# Substitutions in a minibinder against a bacterial archease domain

The target was a bacterial archease domain-containing protein.

Target sequence: MPYSYCEHVSDIGIRAEGPDLKSAFNEGVSAMLNVMFDTSTIGEGEVREILAEAPEIETLFVEVLNEVLSIQGLDELAFKRIETFEIERTAGGFRYSGIAFGEKFDRTRHGVRTEVKGATYSGLKYNHGANGTHALECVLDV

Starting minibinder: NDEERRRITREAFRLFRKLYRELRKVKKGHHHHHHHHFEEAEEELSEFLEENRDNLSPSSFNIVQRALDTIVKIYEALQ

Predicted structure:
Amino acid sequence: MPYSYCEHVSDIGIRAEGPDLKSAFNEGVSAMLNVMFDTSTIGEGEVREILAEAPEIETLFVEVLNEVLSIQGLDELAFKRIETFEIERTAGGFRYSGIAFGEKFDRTRHGVRTEVKGATYSGLKYNHGANGTHALECVLDV
Amino acid sequence: NDEERRRITREAFRLFRKLYRELRKVKKGHHHHHHHHFEEAEEELSEFLEENRDNLSPSSFNIVQRALDTIVKIYEALQ
């Protein structure tokens, strides 16, 4: 038999809430980062802009998560947190701007947990409830 | 008005991005002329935040101010 198949490890779903949309995005990014690291082990001596665009709020959330992952991989960083600056309606949908704070990745100091390969469109939801709460959900490919 | 406040908010972020770009140039090792450009960009953002505090939300002000402080610490560590 020249090849075979292995059982796939289950992915992780995240759900984040906030009293406004910016807070919900911040919490969603925090959820993903804490899947990857113990963020209490990460300092804030580096900054990066996070920019994304998408047709809908829920797809924007996925784009932001994947941009965070992309920059971490490209610049060899571990992010501690994000601060969402603006989420603006545009002609084509929405535009996100924010600032991520972290430091150079150090496998020996940072509490490495689970590799996240990407945020996916699986289980993707955005709800703005009657109580004013904003909720975002998606599935991470781990 | 809301349009003016939105313009000021976008300008704060633009000035942060400008300052970050100048930091990158200093990190690449063109120190003499890039130090001057960095210091001008830092002063420009700092003065903009002070002059426009009333037209920025506390959140927007604090986010950009913290980013400014972080960039300045990185710059000082390179000296």

All structures and all statements about binding below come from computation, and none from measurement.

## Round 1

The substitutions T9V, I63A and V64G together made the modelled interaction stronger. In the binder's first helix, V9 kept threonine's contacts with target F85 and E86 and also reached E88. In the third helix, A63 gave up target E83 and I99 but stayed on F85, which G64 only grazed.

The binder shifted, bringing its A12 onto target F85 and its R6 into a salt bridge with E88. Smaller side chains may have let it settle better around the F85 ring, although no single substitution could be credited. This design became the parent.

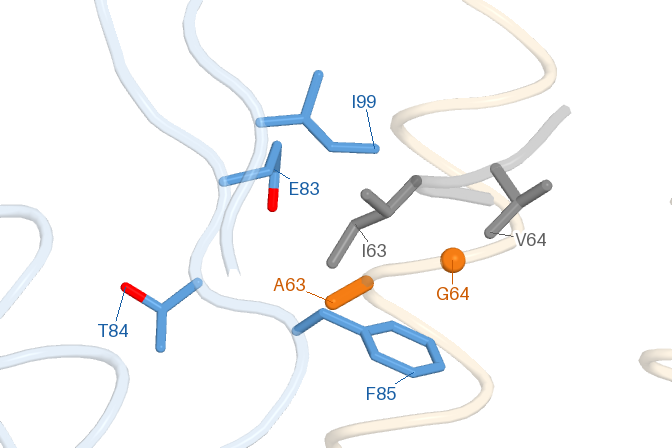
I63A and V64G beside target E83, T84, F85 and I99, with old side chains in gray, new ones in orange and target residues in blue. Only one of the repeated predictions is pictured each time, with dashes for its possible hydrogen bonds; the text goes by what most predictions agree on, which may be fewer bonds.

## Round 2

F13L, E42L and A63S left predicted binding about the same. Binder F13 had spread across target E49, L51, F85, S97, G98 and I99, whereas leucine reached only F85 and S97. S63 added hydrogen bonds to target E83 and the T84 backbone, and binder position 42 had no lasting contact in either form. These gains and losses may have cancelled, or mattered little. The parent was kept.

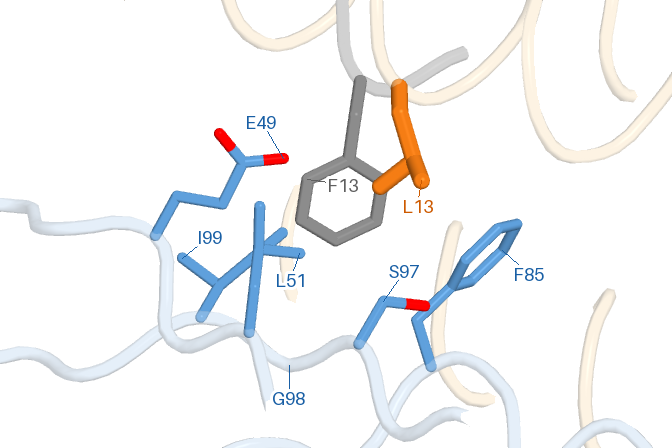
F13L with target E49, L51, F85, S97 and I99.

## Round 3

With V9F, S59Q and A67V, the design was predicted to bind far more weakly. Binder F9 lay on target F85 and E86 but missed E88, and binder F13 lost F85. Q59 rested against target D20 and K22 without serine's hydrogen bond to K22, while V67 added E83 and I99 to alanine's contact with F101. A bulky ring at position 9 may have disturbed the fit around F85, but its effect was not isolated. None of the three was retained.

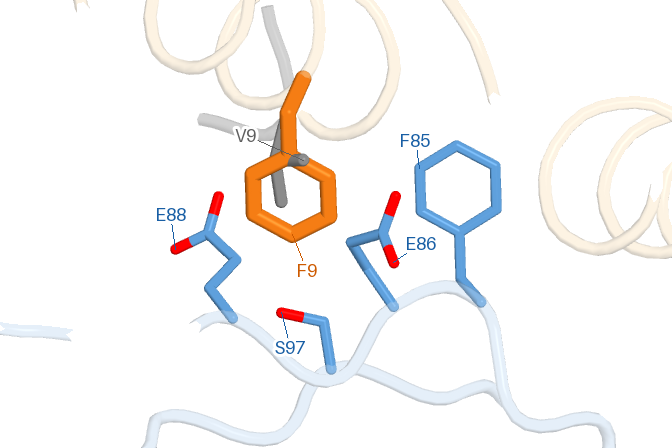
V9F with target F85, E86, E88 and S97.

## Round 4

A67I alone was favored by the calculation. Alanine, in the binder's third helix, had touched target F101; isoleucine instead lay against I99 and E83. Binder F16 also gained target F85, while binder R6 lost its salt bridge with E88 and S57 its hydrogen bond to K22. In this setting, the longer nonpolar side chain probably fitted the exposed strands well enough to outweigh those polar losses. The I67 design became the parent.

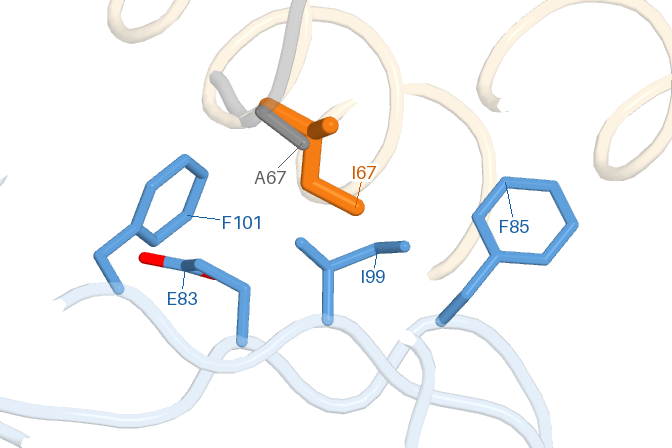
A67I with target E83, F85, I99 and F101.

## Round 5

The modelled interaction hardly changed with R5H, F16Y and I74D. Binder H5 traded a salt bridge with target E86 for packing against E86 and E88. Y16 only brushed target F85, where phenylalanine had rested on F85 and I99, and D74 largely withdrew from the target loop at E44 and G45. Binder I67 meanwhile gained F85 and F101, which may have compensated. The parent stayed in place.

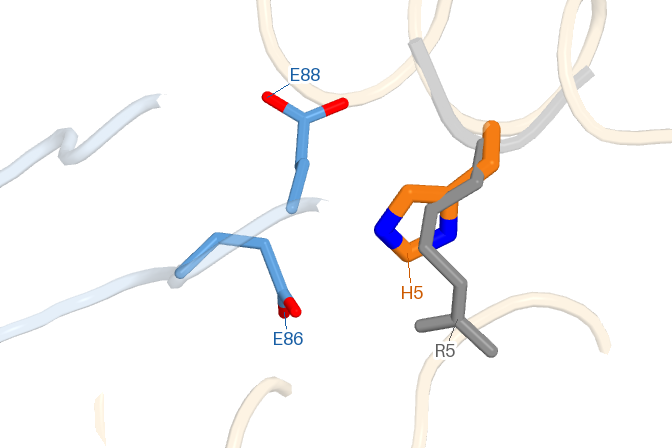
R5H with target E86 and E88.

## Round 6

The combination of F13E, R17N and I67V was expected to hurt binding. Binder E13 formed a salt bridge with target R95 and a hydrogen bond to S97, but it left L51 and I99 and brought its negative charge close to E49. N17 replaced the salt bridge to that same glutamate with a hydrogen bond. V67 kept target E83 and I99 and added F101. Placing an acid near E49 while removing its positive partner was a plausible cause, and the parent was kept.

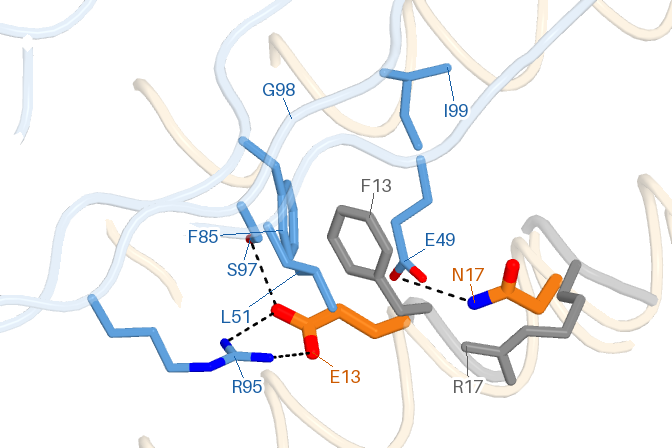
F13E and R17N with target E49, L51, F85, R95, S97 and I99.

## Round 7

The single substitution V9R gave a design expected to be a weaker binder. Arginine kept valine's contacts with target F85, E86 and E88 and even added a salt bridge to E88. Elsewhere, however, binder F16 lost target I99 and binder I71 lost V47. The long, charged side chain may have disturbed packing farther along the interface, at a cost that an exposed ion pair could not repay. V9 was retained.

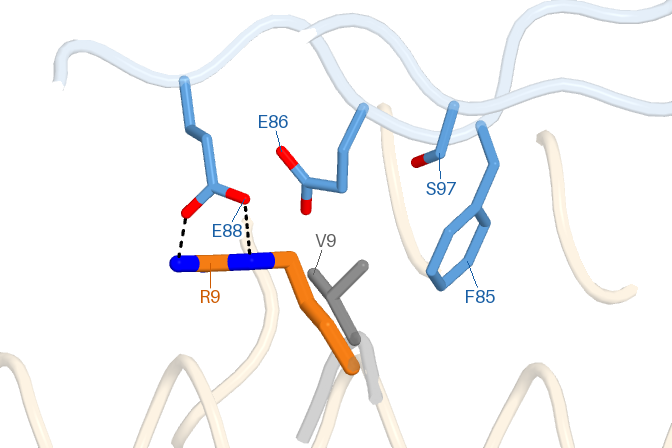
V9R with target F85, E86, E88 and S97.

## Round 8

Y20Q, K27R and S59T were neither favored nor disfavored by the calculation. Binder Q20 stayed on target V47 but lacked tyrosine's hydrogen bonds to E46 and R48. R27 kept the hydrogen bond to the target's G45 backbone while losing the salt bridge with E46, and T59 engaged K22 as serine had. The polar links to E46 and R48 thus appeared dispensable in this combination. The parent was unchanged.

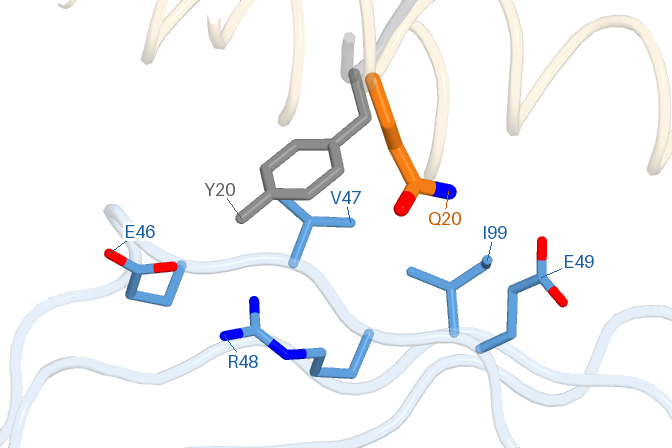
Y20Q with target E46, V47, R48, E49 and I99.

## Round 9

On its own, F13L was predicted to bind about as tightly as the parent. Of the broad target patch under phenylalanine, from E49 and L51 across to F85 and I99, leucine touched only S97. Binder V9 also lost target E88. The contacts did not explain the lack of a penalty, but the result suggested that position 13 needed no aromatic ring. The substitution was not adopted in this round.

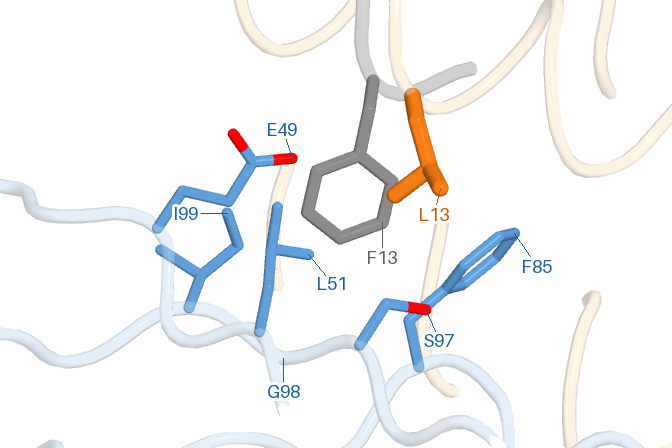
F13L with target E49, L51, F85, S97, G98 and I99.

## Round 10

R17L, R66P and I67T were strongly disfavored by the calculation. The variant could not be placed reliably on the target, so its contacts were unknown. In the parent, binder R17 and R66 had formed salt bridges with target E49 and E83, and binder I67 had lain against E83 and I99. The substitutions removed both charges, made position 67 more polar and put a proline into the third helix, where the missing backbone NH could have distorted it. Any of these might have contributed, and the set was discarded.

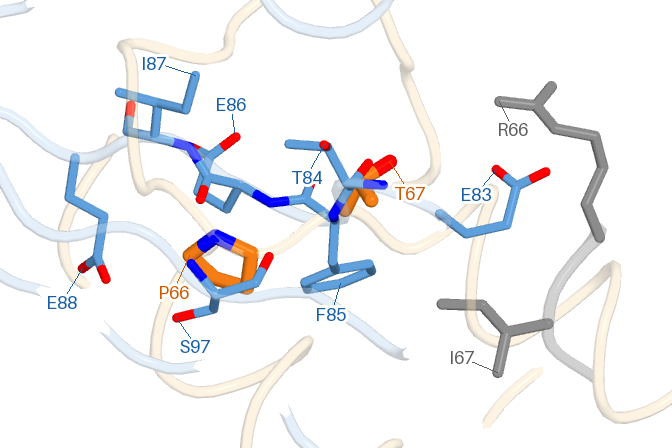
I67T and R66P laid onto the parent's pose, near target E83, T84, F85 and E86.

## Round 11

Predicted binding held steady with F13L, Y20L and I67V. Binder L13 rested on target F85 and S97, and L20 kept V47 without tyrosine's hydrogen bonds. V67 retained target E83 and I99 and, like binder I74, gained F101. Smaller nonpolar residues therefore seemed acceptable at these positions, which made I67V a less likely cause of the decline in round 6. The parent was kept.

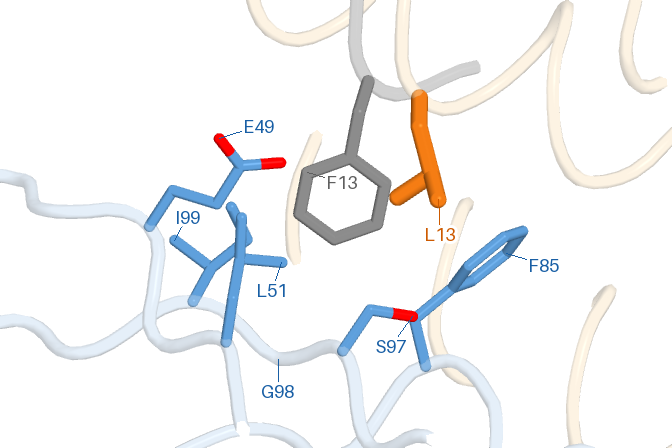
F13L with target E49, L51, F85, S97 and I99.

## Round 12

The modelled interaction became much weaker with V9N, I71E and I74T. Binder N9 made only glancing contact with target F85, E86 and E88, on which valine had rested. E71 scarcely reached target V47, isoleucine's former partner, and T74 had no persistent contact with the loop at E44 and G45. Binder K27 also lost its salt bridge with E46. Polar replacements at both ends of the interface probably removed too much nonpolar packing, though their separate costs were unknown. All three were dropped.

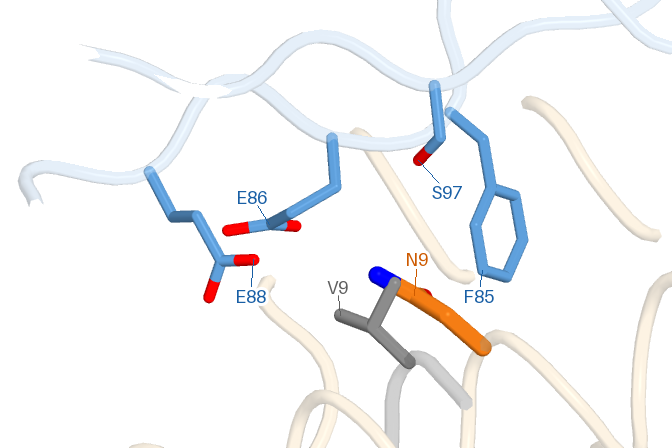
V9N with target F85, E86, E88 and S97.

## Round 13

F13L, Y20L and I67A were expected neither to help nor to hurt. Binder L13 and L20 made the same contacts as in round 11, while A67 left target E83 and I99 for F101. Binder T70 gained target E44, and binder I71 gained F101. Reversing the round 4 substitution thus carried no evident cost alongside these leucines, suggesting that the value of I67 depended on its surroundings. The parent was retained.

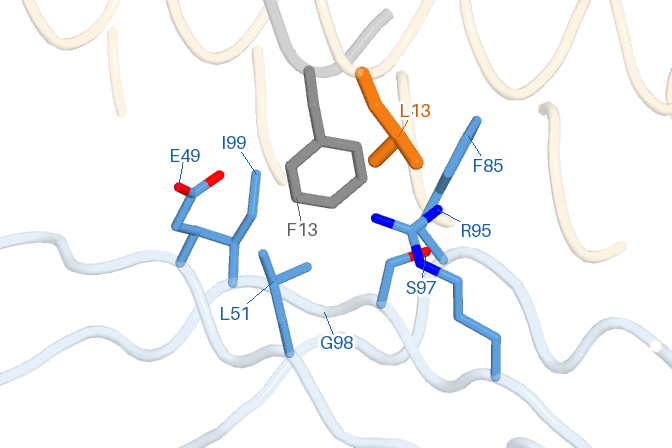
F13L with target E49, L51, F85, R95, S97 and I99.

## Round 14

A design carrying R6Y, F16D and R66K was expected to be a far weaker binder. Binder Y6 lay on target E88 and removed a like-charge encounter with R95. D16, however, lost target I99 and only skimmed F85, while K66 touched E83 without arginine's salt bridge. Binder S60 also lost its hydrogen bond to the F85 backbone. An aspartate facing nonpolar residues on an acidic surface was a likely liability, though it was not tested alone. The parent remained.

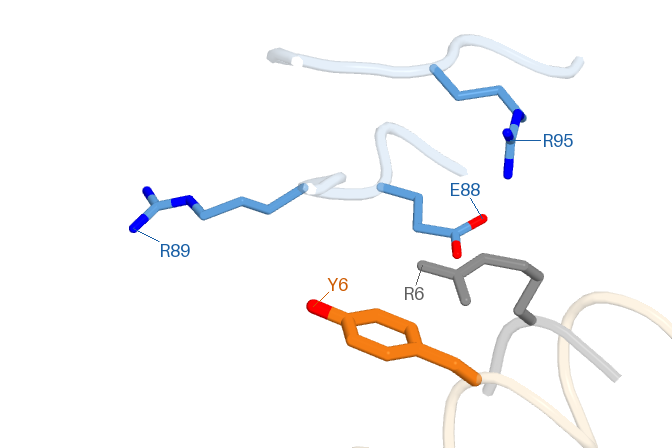
R6Y with target E88, R89 and R95.

## Round 15

Together, F13Y, R17L and Y20W were predicted to weaken binding. Binder Y13 gained a hydrogen bond to the target's G98 backbone but left F85. L17 touched target E49 with no charge to pair with it, and W20 lay on E46 and V47 without tyrosine's hydrogen bonds. Binder I71 also lost V47. As in rounds 6 and 10, the decline accompanied removal of R17, which implicated its salt bridge, although the larger rings could also have fitted poorly. The variant was set aside.

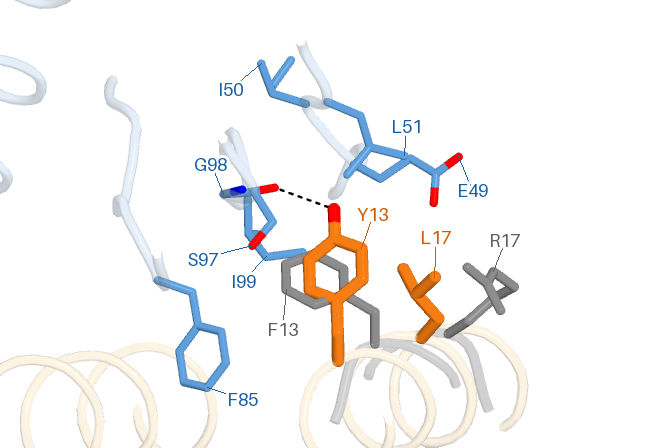
F13Y and R17L with target E49, L51, F85, S97, G98 and I99.

## Round 16

R6L, Y20I and K73A made little difference to the modelled interaction. Binder L6 lay against target E88, ending arginine's close approach to R95, but binder R10 then came near R95 while pairing with E88. One like-charge encounter had apparently replaced another. I20 kept the contact with target V47, and binder position 73 had no stable partner before or after. The parent was kept.

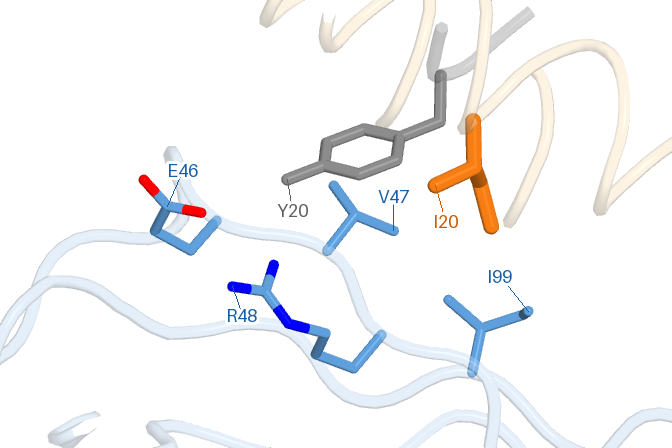
Y20I with target E46, V47, R48 and I99.

## Round 17

S60T alone left predicted affinity essentially unchanged. Threonine, in the binder's third helix, preserved serine's hydrogen bonds to target K22 and E86. It lost the one to the F85 backbone but, with its extra methyl group, packed against F85 and E86. Binder I67 gained target F85 as binder F16 lost I99. The exchange appeared roughly even, and the parent stood.

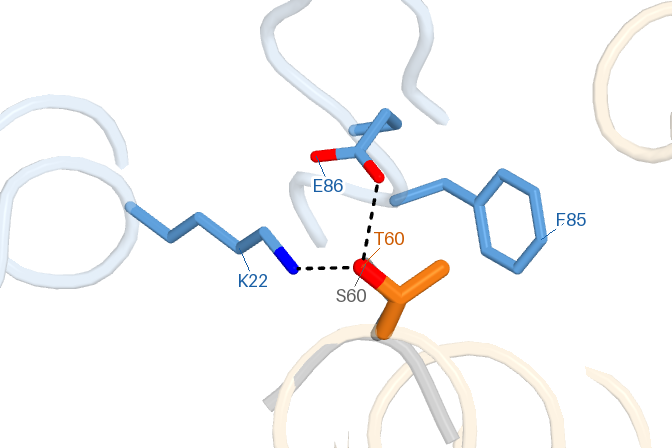
S60T with target K22, F85 and E86.

## Round 18

With F13L, Y20M and S60T, the design was predicted to bind more tightly. Binder L13 rested on target F85 and S97, and T60 made the same contacts as in round 17. M20 gave up tyrosine's hydrogen bonds but reached target I99 as well as V47, whereas glutamine, leucine and isoleucine had reached only V47. Binder I67 gained F85, and binder I74 gained F101.

Flexible methionine may have covered the I99 surface vacated by binder positions 13 and 16. F13L and S60T had each been neutral alone, but Y20M was never isolated, so the gain belonged to the combination. All three were carried forward.

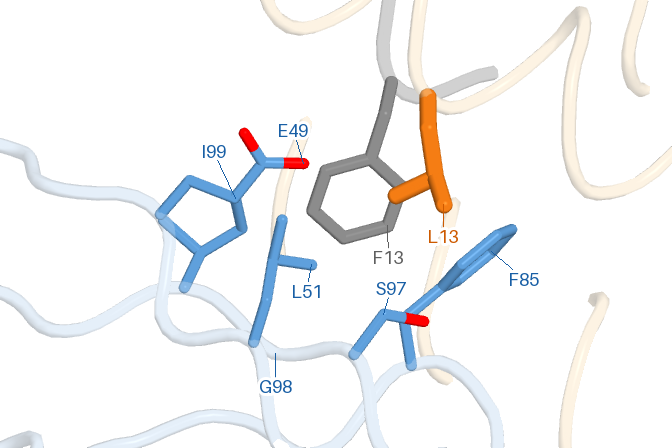
F13L with target E49, L51, F85, S97, G98 and I99.

## The final design

The round 18 design was the best overall, combining T9V, F13L, Y20M, S60T, I63A, V64G and A67I. It was predicted to bind far more tightly than the starting design, and its interface was modelled with confidence.

Final minibinder: NDEERRRIVREALRLFRKLMRELRKVKKGHHHHHHHHFEEAEEELSEFLEENRDNLSPSTFNAGQRILDTIVKIYEALQ

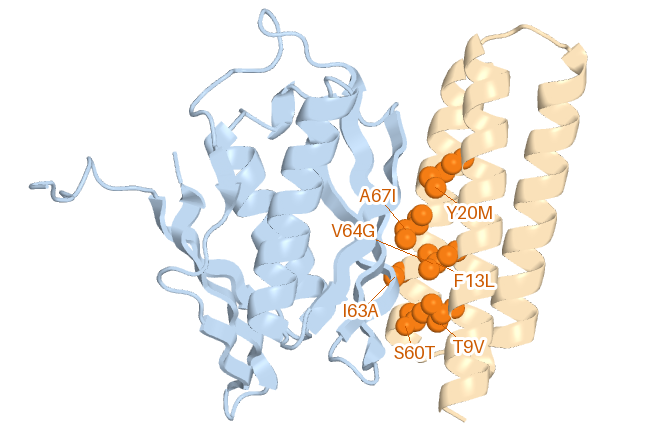
The final complex, with the target in pale blue, the binder in pale orange and side chains that differ from the start as orange spheres.

## What the predictions favored

The predictions favored nonpolar coverage of target F85, I99, V47 and F101 by the binder's first and third helices. Around F85, that meant compact valine at binder position 9, leucine or phenylalanine at 13, phenylalanine at 16 and small residues at 63 and 64. Toward I99, V47 and F101, the best design used methionine at 20 and isoleucines at 67, 71 and 74, although positions 20 and 67 tolerated several alternatives.

Around this patch, the favored designs paired binder R17 with target E49, R66 with E83 and K27 with E46, though the last pair appeared dispensable. Serine or threonine at binder positions 59 and 60 supplied hydrogen bonds to target K22.

The calculation disfavored arginine at binder position 9 even on its own. Other features to avoid appeared only in combinations: phenylalanine or asparagine at 9, acidic residues at 13, 16 or 71, loss of R17, and proline at 66. Overall, the predictions favored well-fitted nonpolar side chains at the center, with charged partners for the target's glutamates at the rim.